# Mutating a helical minibinder against a Geomicrobium DUF664 protein

The target is a DUF664 domain-containing protein from Geomicrobium, possibly one domain of the full protein. The binding site is largely helical, with flanking loops, and mixes nonpolar side chains with acids, amides and histidines.

Target sequence: MFNPKFHSKEGYDQAIGELVYMLELTRTMTEFELAELTTNELDFLHDQNSNSIGMLLSHMASIEYLHQVMSFEDRMFNEQEEKEWTAALQMGEQGRTEIHSNDLPYYLEKLSKVRQVTYDFLKEQDDQWLYEERHFPDGTPYNYYYLWFHVIEDEISHRGQIKLIRRLIKEKATVN

Starting binder, 80 residues: SEEEKEALDAAQKALEEMMKIIRAEIRELRREKKEIEEEGDDEEAKEKIKEIVKEQDVLQWRLFKLSEAYNRVQDARLLA

A model of the two together, with the target as the first chain:
């Protein structure tokens, strides 16, 4: 349900709950773009250098999972996680080879399972957790709030790409 | 334009090759870390592990920046 009156989600600390609201709203808008997409549409590739919608959905799940590992556990992927998620993170040729022939429920469940871990963890944190300062290797300061804004930013960007790919699918269908 | 499409293809290929090389280096560092952990946990081993982790963090940060550039190339491709 779209609700443009921002508020902190019940059961969370104030700033965390506002982040949760933004995560939910962003996902709702993404899901509107995905309605009724078939497996063939999810697999559509404009050319050999393109990413499909299915690849982008897997990518969004992989980005959120990576940020969970980075912020919830202060680490990078281990060997098993890398094997599981590299095709989605990297996309490109490996993504095109490995991510296809899945229906919409497959991708939605993948996104939902990763997101539920986010909700469960954030429910246990206070706002100060968001503002804990860290430094990237080049010395640039950031906090966990920046990491989780980046998860939102990444999804919004890929939703824009999904919109464009849907337009290309429509244009190809009208020529045929 | 054909010149613009060729430029996008070249940029994408270069980015993909750079990310592939960096991921391979991260894998090698992970393998090296595992070998050190299996040999022992004295202070020298702990120091080597700390240096490997720092190097992995640098490489991961570079992957983030390259992924942002890759995303911009994909945007341009879809708008062309």

The structures and binding outcomes described here are all computed, and none is measured. Each variant is made from the baseline, the best design so far, and compared with it.

## p.Asn71His

Predicted binding is weaker with p.Asn71His, on binder helix 2. Asparagine hydrogen-bonds to target Ser157 and Gln161, whereas histidine bonds to and packs against target His59. Binder Leu78 and Leu79 also lose nonpolar contacts, suggesting that the bulkier ring unsettles the helix end. The baseline stays.

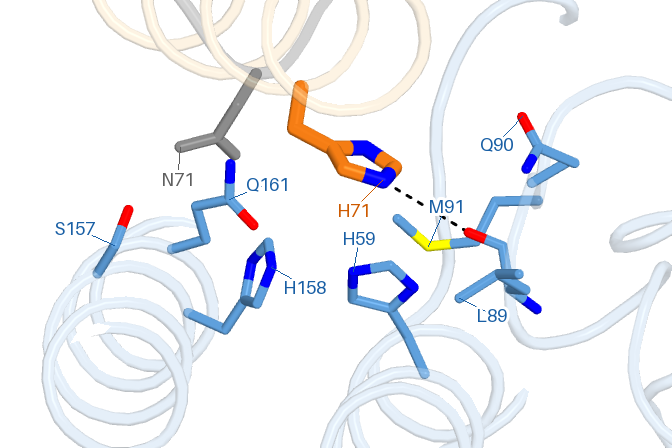
The p.Asn71His site with target His59, Ser157 and Gln161, showing the old side chain in gray, the new in orange and target residues in blue. Each close-up shows one of several predicted models, with close polar atoms joined by dashes; only those that persist from model to model count as bonds in the text.

## p.Arg30Phe

On helix 1, p.Arg30Phe strengthens predicted binding. Arginine lies against target Asn78 and Glu79 and forms a salt bridge with Glu82; phenylalanine gives up the bridge but packs against all these residues. Even acidic side chains have nonpolar stems, and covering them with a rigid ring may be worth more than a flexible charge pair. This becomes the baseline.

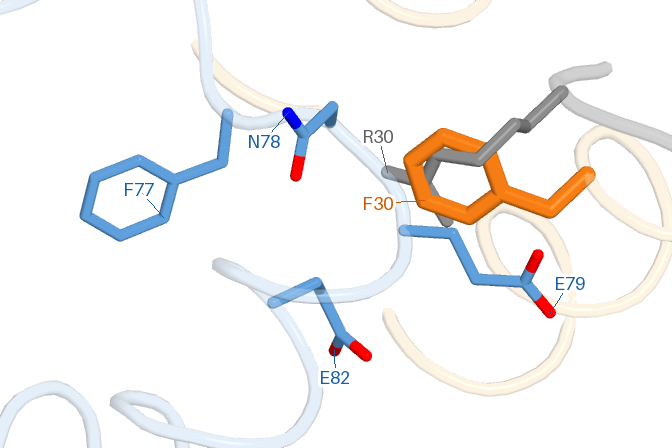
The p.Arg30Phe site with target Asn78, Glu79 and Glu82.

## p.Leu78Val

With p.Leu78Val, near the end of helix 2, predicted binding is essentially unchanged. Leucine reaches target Gln161, Leu164 and Ile165, while the shorter valine keeps only Leu164. Contacts gained elsewhere, including a hydrogen bond from binder Glu68 to target His150, may offset this. Leucine is retained.

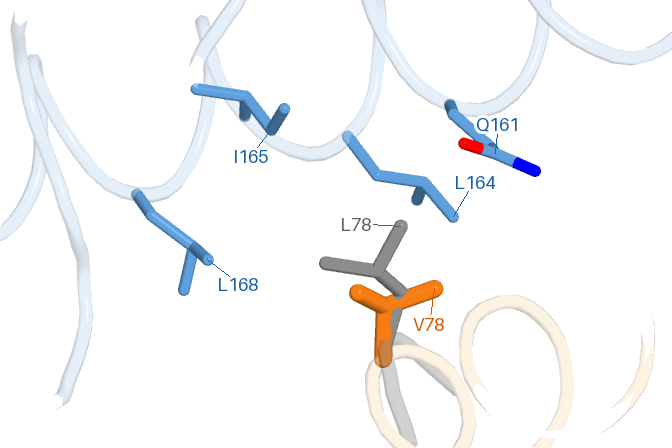
The p.Leu78Val site with target Gln161, Leu164 and Ile165.

## p.Asn71Asp

The mutation p.Asn71Asp gives stronger predicted binding. Asparagine's hydrogen bonds to target Ser157 and Gln161 disappear, and the new carboxylate sits near target Asp154, a like charge. Binder Arg72 takes over the bond to Ser157 and binder Gln60 gains packing against target Phe77, but the contacts do not clearly explain the improvement. Asp71 joins Phe30 in the baseline.

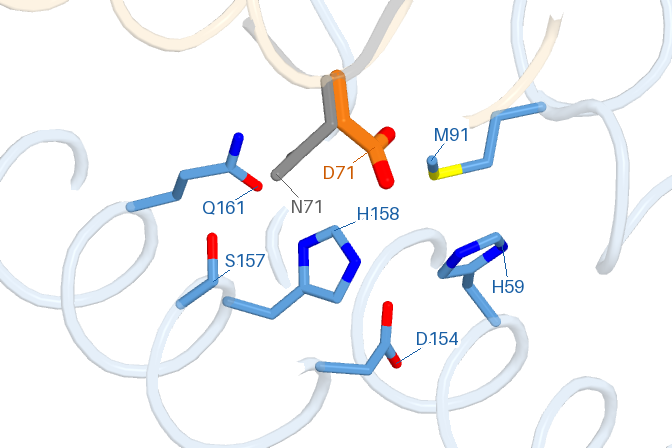
The p.Asn71Asp site with target Asp154, Ser157 and Gln161.

## p.Ile21Val, p.Asp57Ser and p.Asp75Val

Together, p.Ile21Val, p.Asp57Ser and p.Asp75Val weaken predicted binding. Binder position 21 has no lasting target contact either way. On helix 2, Ser57 only grazes target Met76, where aspartate packed, and Val75 replaces a hydrogen bond to target Gln161 with packing. Binder Arg27 also loses its salt bridge to target Glu82. No single mutation can be blamed, and none is kept.

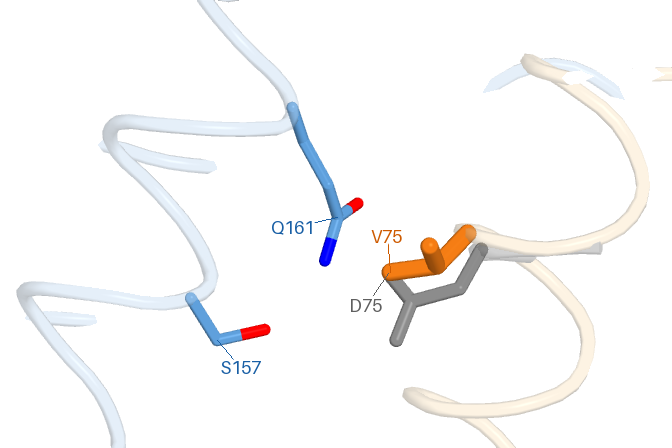
The p.Asp75Val site with target Ser157 and Gln161.

## p.Asp9Thr

Predicted binding holds steady with p.Asp9Thr, early in helix 1. In this baseline aspartate merely brushes target Asn49, and threonine does the same, so this peripheral position probably contributes little. Aspartate stays.

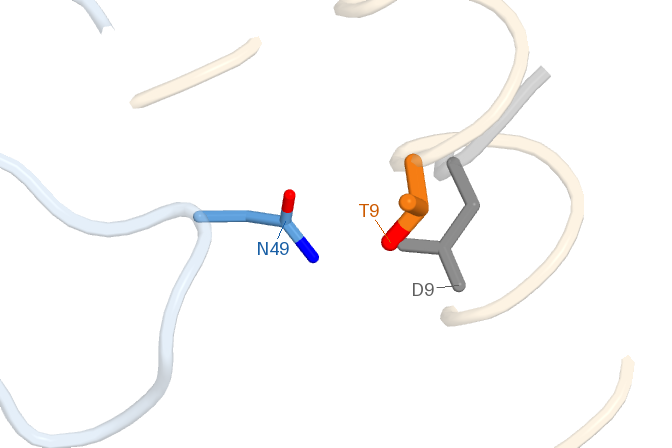
The p.Asp9Thr site with target Asn49.

## p.Glu68Arg

Reversing a charge on helix 2 with p.Glu68Arg makes predicted binding weaker. Glutamate hydrogen-bonds to target His150, while arginine finds no stable partner. A carboxylate readily accepts a bond from histidine, which arginine's donor-rich tip cannot do. This may explain the decline, although contacts with target Met76, Phe77 and Glu79 also disappear. The baseline stands.

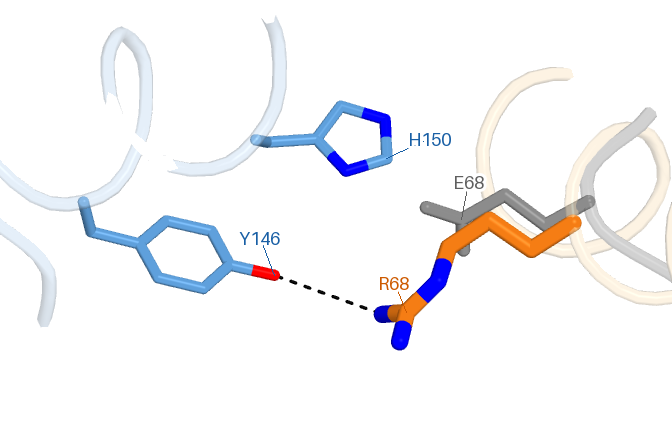
The p.Glu68Arg site with target Tyr146 and His150.

## p.Arg23Lys, p.Gln60Arg and p.Phe64Tyr

The combination of p.Arg23Lys, p.Gln60Arg and p.Phe64Tyr is predicted to bind more weakly. On helix 1, Lys23 keeps arginine's hydrogen bond to target Gln90 but loses its packing there and on Thr86. On helix 2, Arg60 adds salt bridges to target Glu79 and Glu82, and Tyr64 hydrogen-bonds to target His150, where phenylalanine packed.

Meanwhile, binder Arg27 loses Glu82, perhaps through competition with Arg60. New polar contacts need not bring a net gain, and the variant is set aside.

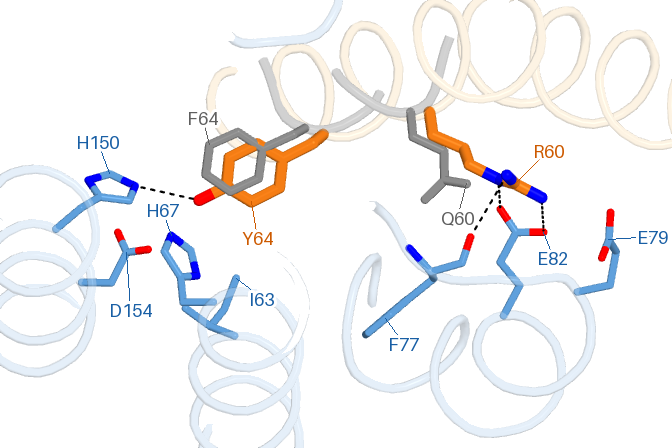
The p.Gln60Arg and p.Phe64Tyr sites with target His67, Glu79, Glu82 and His150.

## p.Leu78Glu

For p.Leu78Glu, predicted binding is weaker. Glutamate keeps leucine's contact with target Leu164 but loses Gln161. Valine shed that contact too without a penalty, so the likelier cost is placing a charge against a nonpolar patch. Leucine remains.

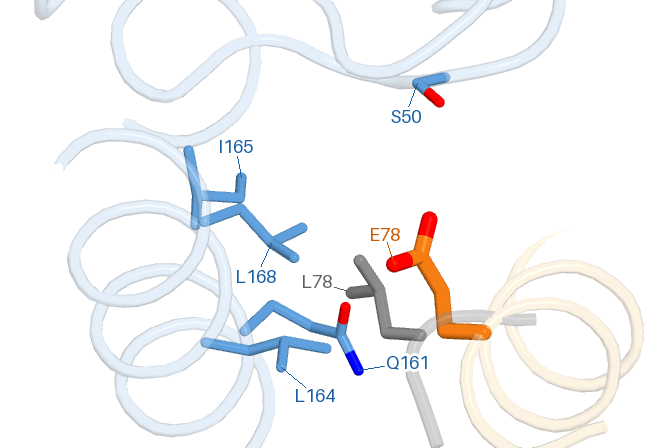
The p.Leu78Glu site with target Gln161, Leu164 and Ile165.

## p.Glu68Leu, p.Tyr70Leu and p.Leu78Met

Combining p.Glu68Leu, p.Tyr70Leu and p.Leu78Met on helix 2 weakens predicted binding. Leu68 cannot make glutamate's hydrogen bond to target His150. Leu70 loses tyrosine's bond to target Asn51 and its packing on Met91. Met78 extends leucine's contacts to target Ile165. The lost polar bonds are plausible causes, though their effects are not isolated, and the baseline is unchanged.

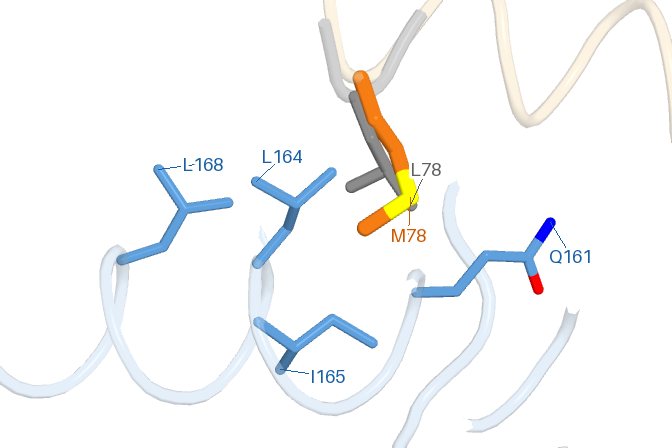
The p.Leu78Met site with target Gln161, Leu164 and Ile165.

## p.Lys34Gln

On helix 1, p.Lys34Gln leaves predicted binding about the same. Lysine's salt bridge to target Glu79 gives way to a faint contact. That bridge may be worth little, or one gained between binder Arg77 and target Asp47 may compensate. The mutation is not adopted.

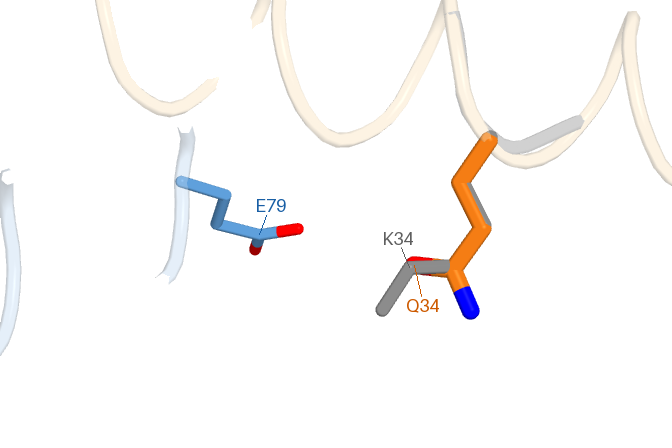
The p.Lys34Gln site with target Glu79.

## p.Lys34Arg, p.Ser67Val and p.Asp75His

With p.Lys34Arg, p.Ser67Val and p.Asp75His, predicted binding is stronger. Arg34 preserves the salt bridge to target Glu79. On helix 2, Val67 packs against target Gln90, whereas serine hardly reached the target, and His75 trades aspartate's hydrogen bond to target Gln161 for packing. Binder Asp71 also gains a bond to target His158. Closer packing may be responsible, but credit belongs to the set, which enters the baseline whole.

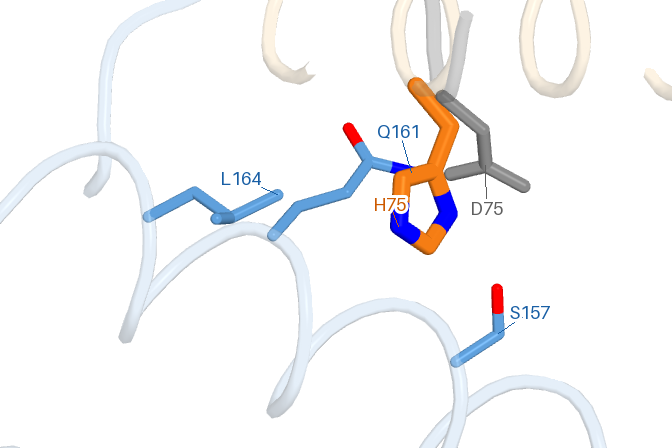
The p.Asp75His site with target Ser157, Gln161 and Leu164.

## p.Glu16Gln, p.Val58Leu and p.Phe64Leu

No real shift in predicted binding follows p.Glu16Gln, p.Val58Leu and p.Phe64Leu. Binder position 16, previously out of contact, just reaches target Gly92. Leu58 packs against target Pro137, which valine only skimmed, while Leu64 keeps target Leu66 but loses phenylalanine's contacts with Ile63 and His67. Gains and losses may cancel, and the baseline stays.

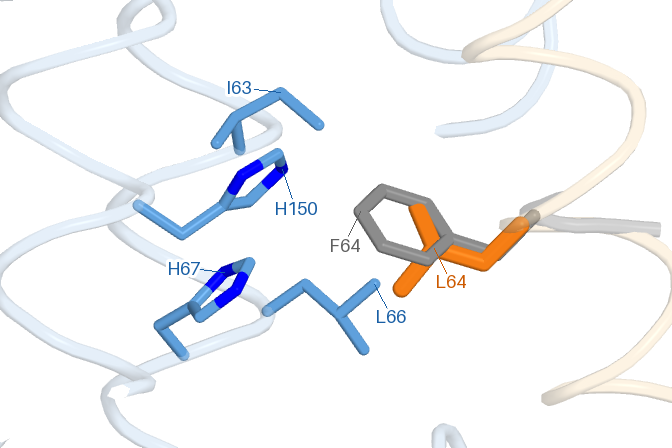
The p.Phe64Leu site with target Ile63, Leu66 and His67.

## p.Phe30Ile, p.Glu68Met and p.Asp71Gln

Predicted binding is much weaker with p.Phe30Ile, p.Glu68Met and p.Asp71Gln. Ile30 keeps phenylalanine's packing partners, and Met68 swaps the hydrogen bond to target His150 for packing. Gln71 replaces the like-charge encounter with target Asp154 by a hydrogen bond and keeps His158, but loses Gln161. Binder Arg23 and Arg27 lose their bonds to target Gln94 and Glu82, respectively. These shifts do not readily explain so large a drop, and none of the mutations is kept.

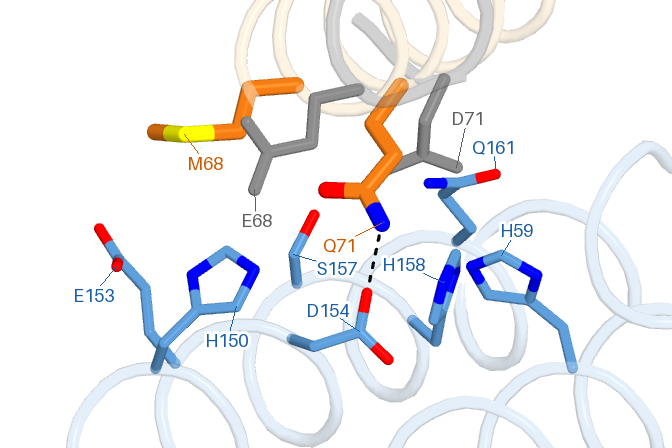
The p.Asp71Gln and p.Glu68Met sites with target His150, Asp154, His158 and Gln161.

## p.Gln12Asn, p.Arg23Phe and p.Gln60Trp

The set p.Gln12Asn, p.Arg23Phe and p.Gln60Trp leaves predicted binding roughly level. The shorter Asn12 loses glutamine's hydrogen bond to the backbone of target Asn49. Phe23 and Trp60 both extend their packing to target Glu82 and Leu89, but give up bonds to target Gln94 and the Phe77 backbone, respectively. Binder Phe64 also loses packing, so the larger rings may displace as much as they add. The baseline is retained.

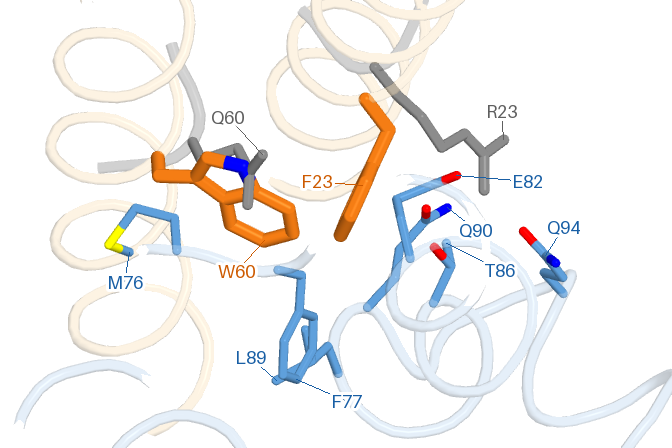
The p.Arg23Phe and p.Gln60Trp sites with target Phe77, Glu82, Leu89 and Gln90.

## The resulting design

The best design carries p.Arg30Phe, p.Lys34Arg, p.Ser67Val, p.Asn71Asp and p.Asp75His. Its predicted binding is much stronger than that of the starting binder, and its interface is modelled with confidence.

Final sequence: SEEEKEALDAAQKALEEMMKIIRAEIRELFREKREIEEEGDDEEAKEKIKEIVKEQDVLQWRLFKLVEAYDRVQHARLLA

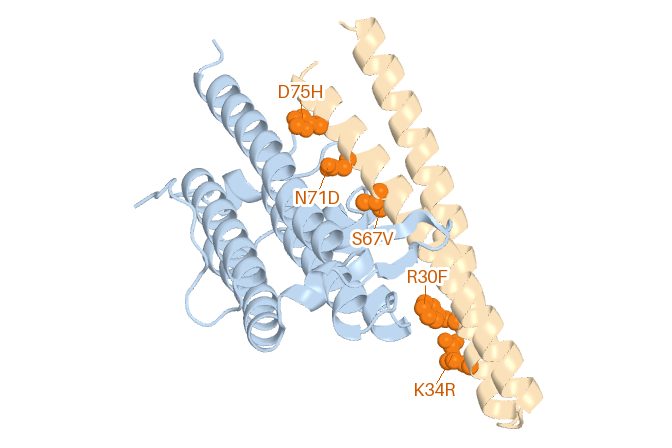
The final complex, with the target in pale blue, the binder in pale orange and side chains that differ from the start as orange spheres.

## What this target wants from a binder

On binder helix 1, the predictions favor an aromatic ring at position 30 against target Asn78, Glu79 and Glu82. Binder Arg27 pairs with Glu82, and every variant that loses this bridge has weaker predicted binding, though other changes always accompany the loss. Binder positions 9 and 34 appear more tolerant.

On helix 2, binder Trp61 covers target Phe136 and Pro137, and binder Phe64 covers target Ile63, Leu66 and His67. The predictions favor glutamate at position 68 facing target His150, aspartate at 71 near target His158 and Gln161, and a nonpolar residue at 78 against target Leu164. Binder Tyr70, Gln74 and Arg77 supply polar bonds to the target's loop around Asn49. Binder Val67 and His75 add packing, but are supported only as a set with Arg34.

The predictions disfavor arginine at binder position 68, histidine at 71 and glutamate at 78. They also caution against adding salt bridges or bulky rings at the expense of neighboring contacts.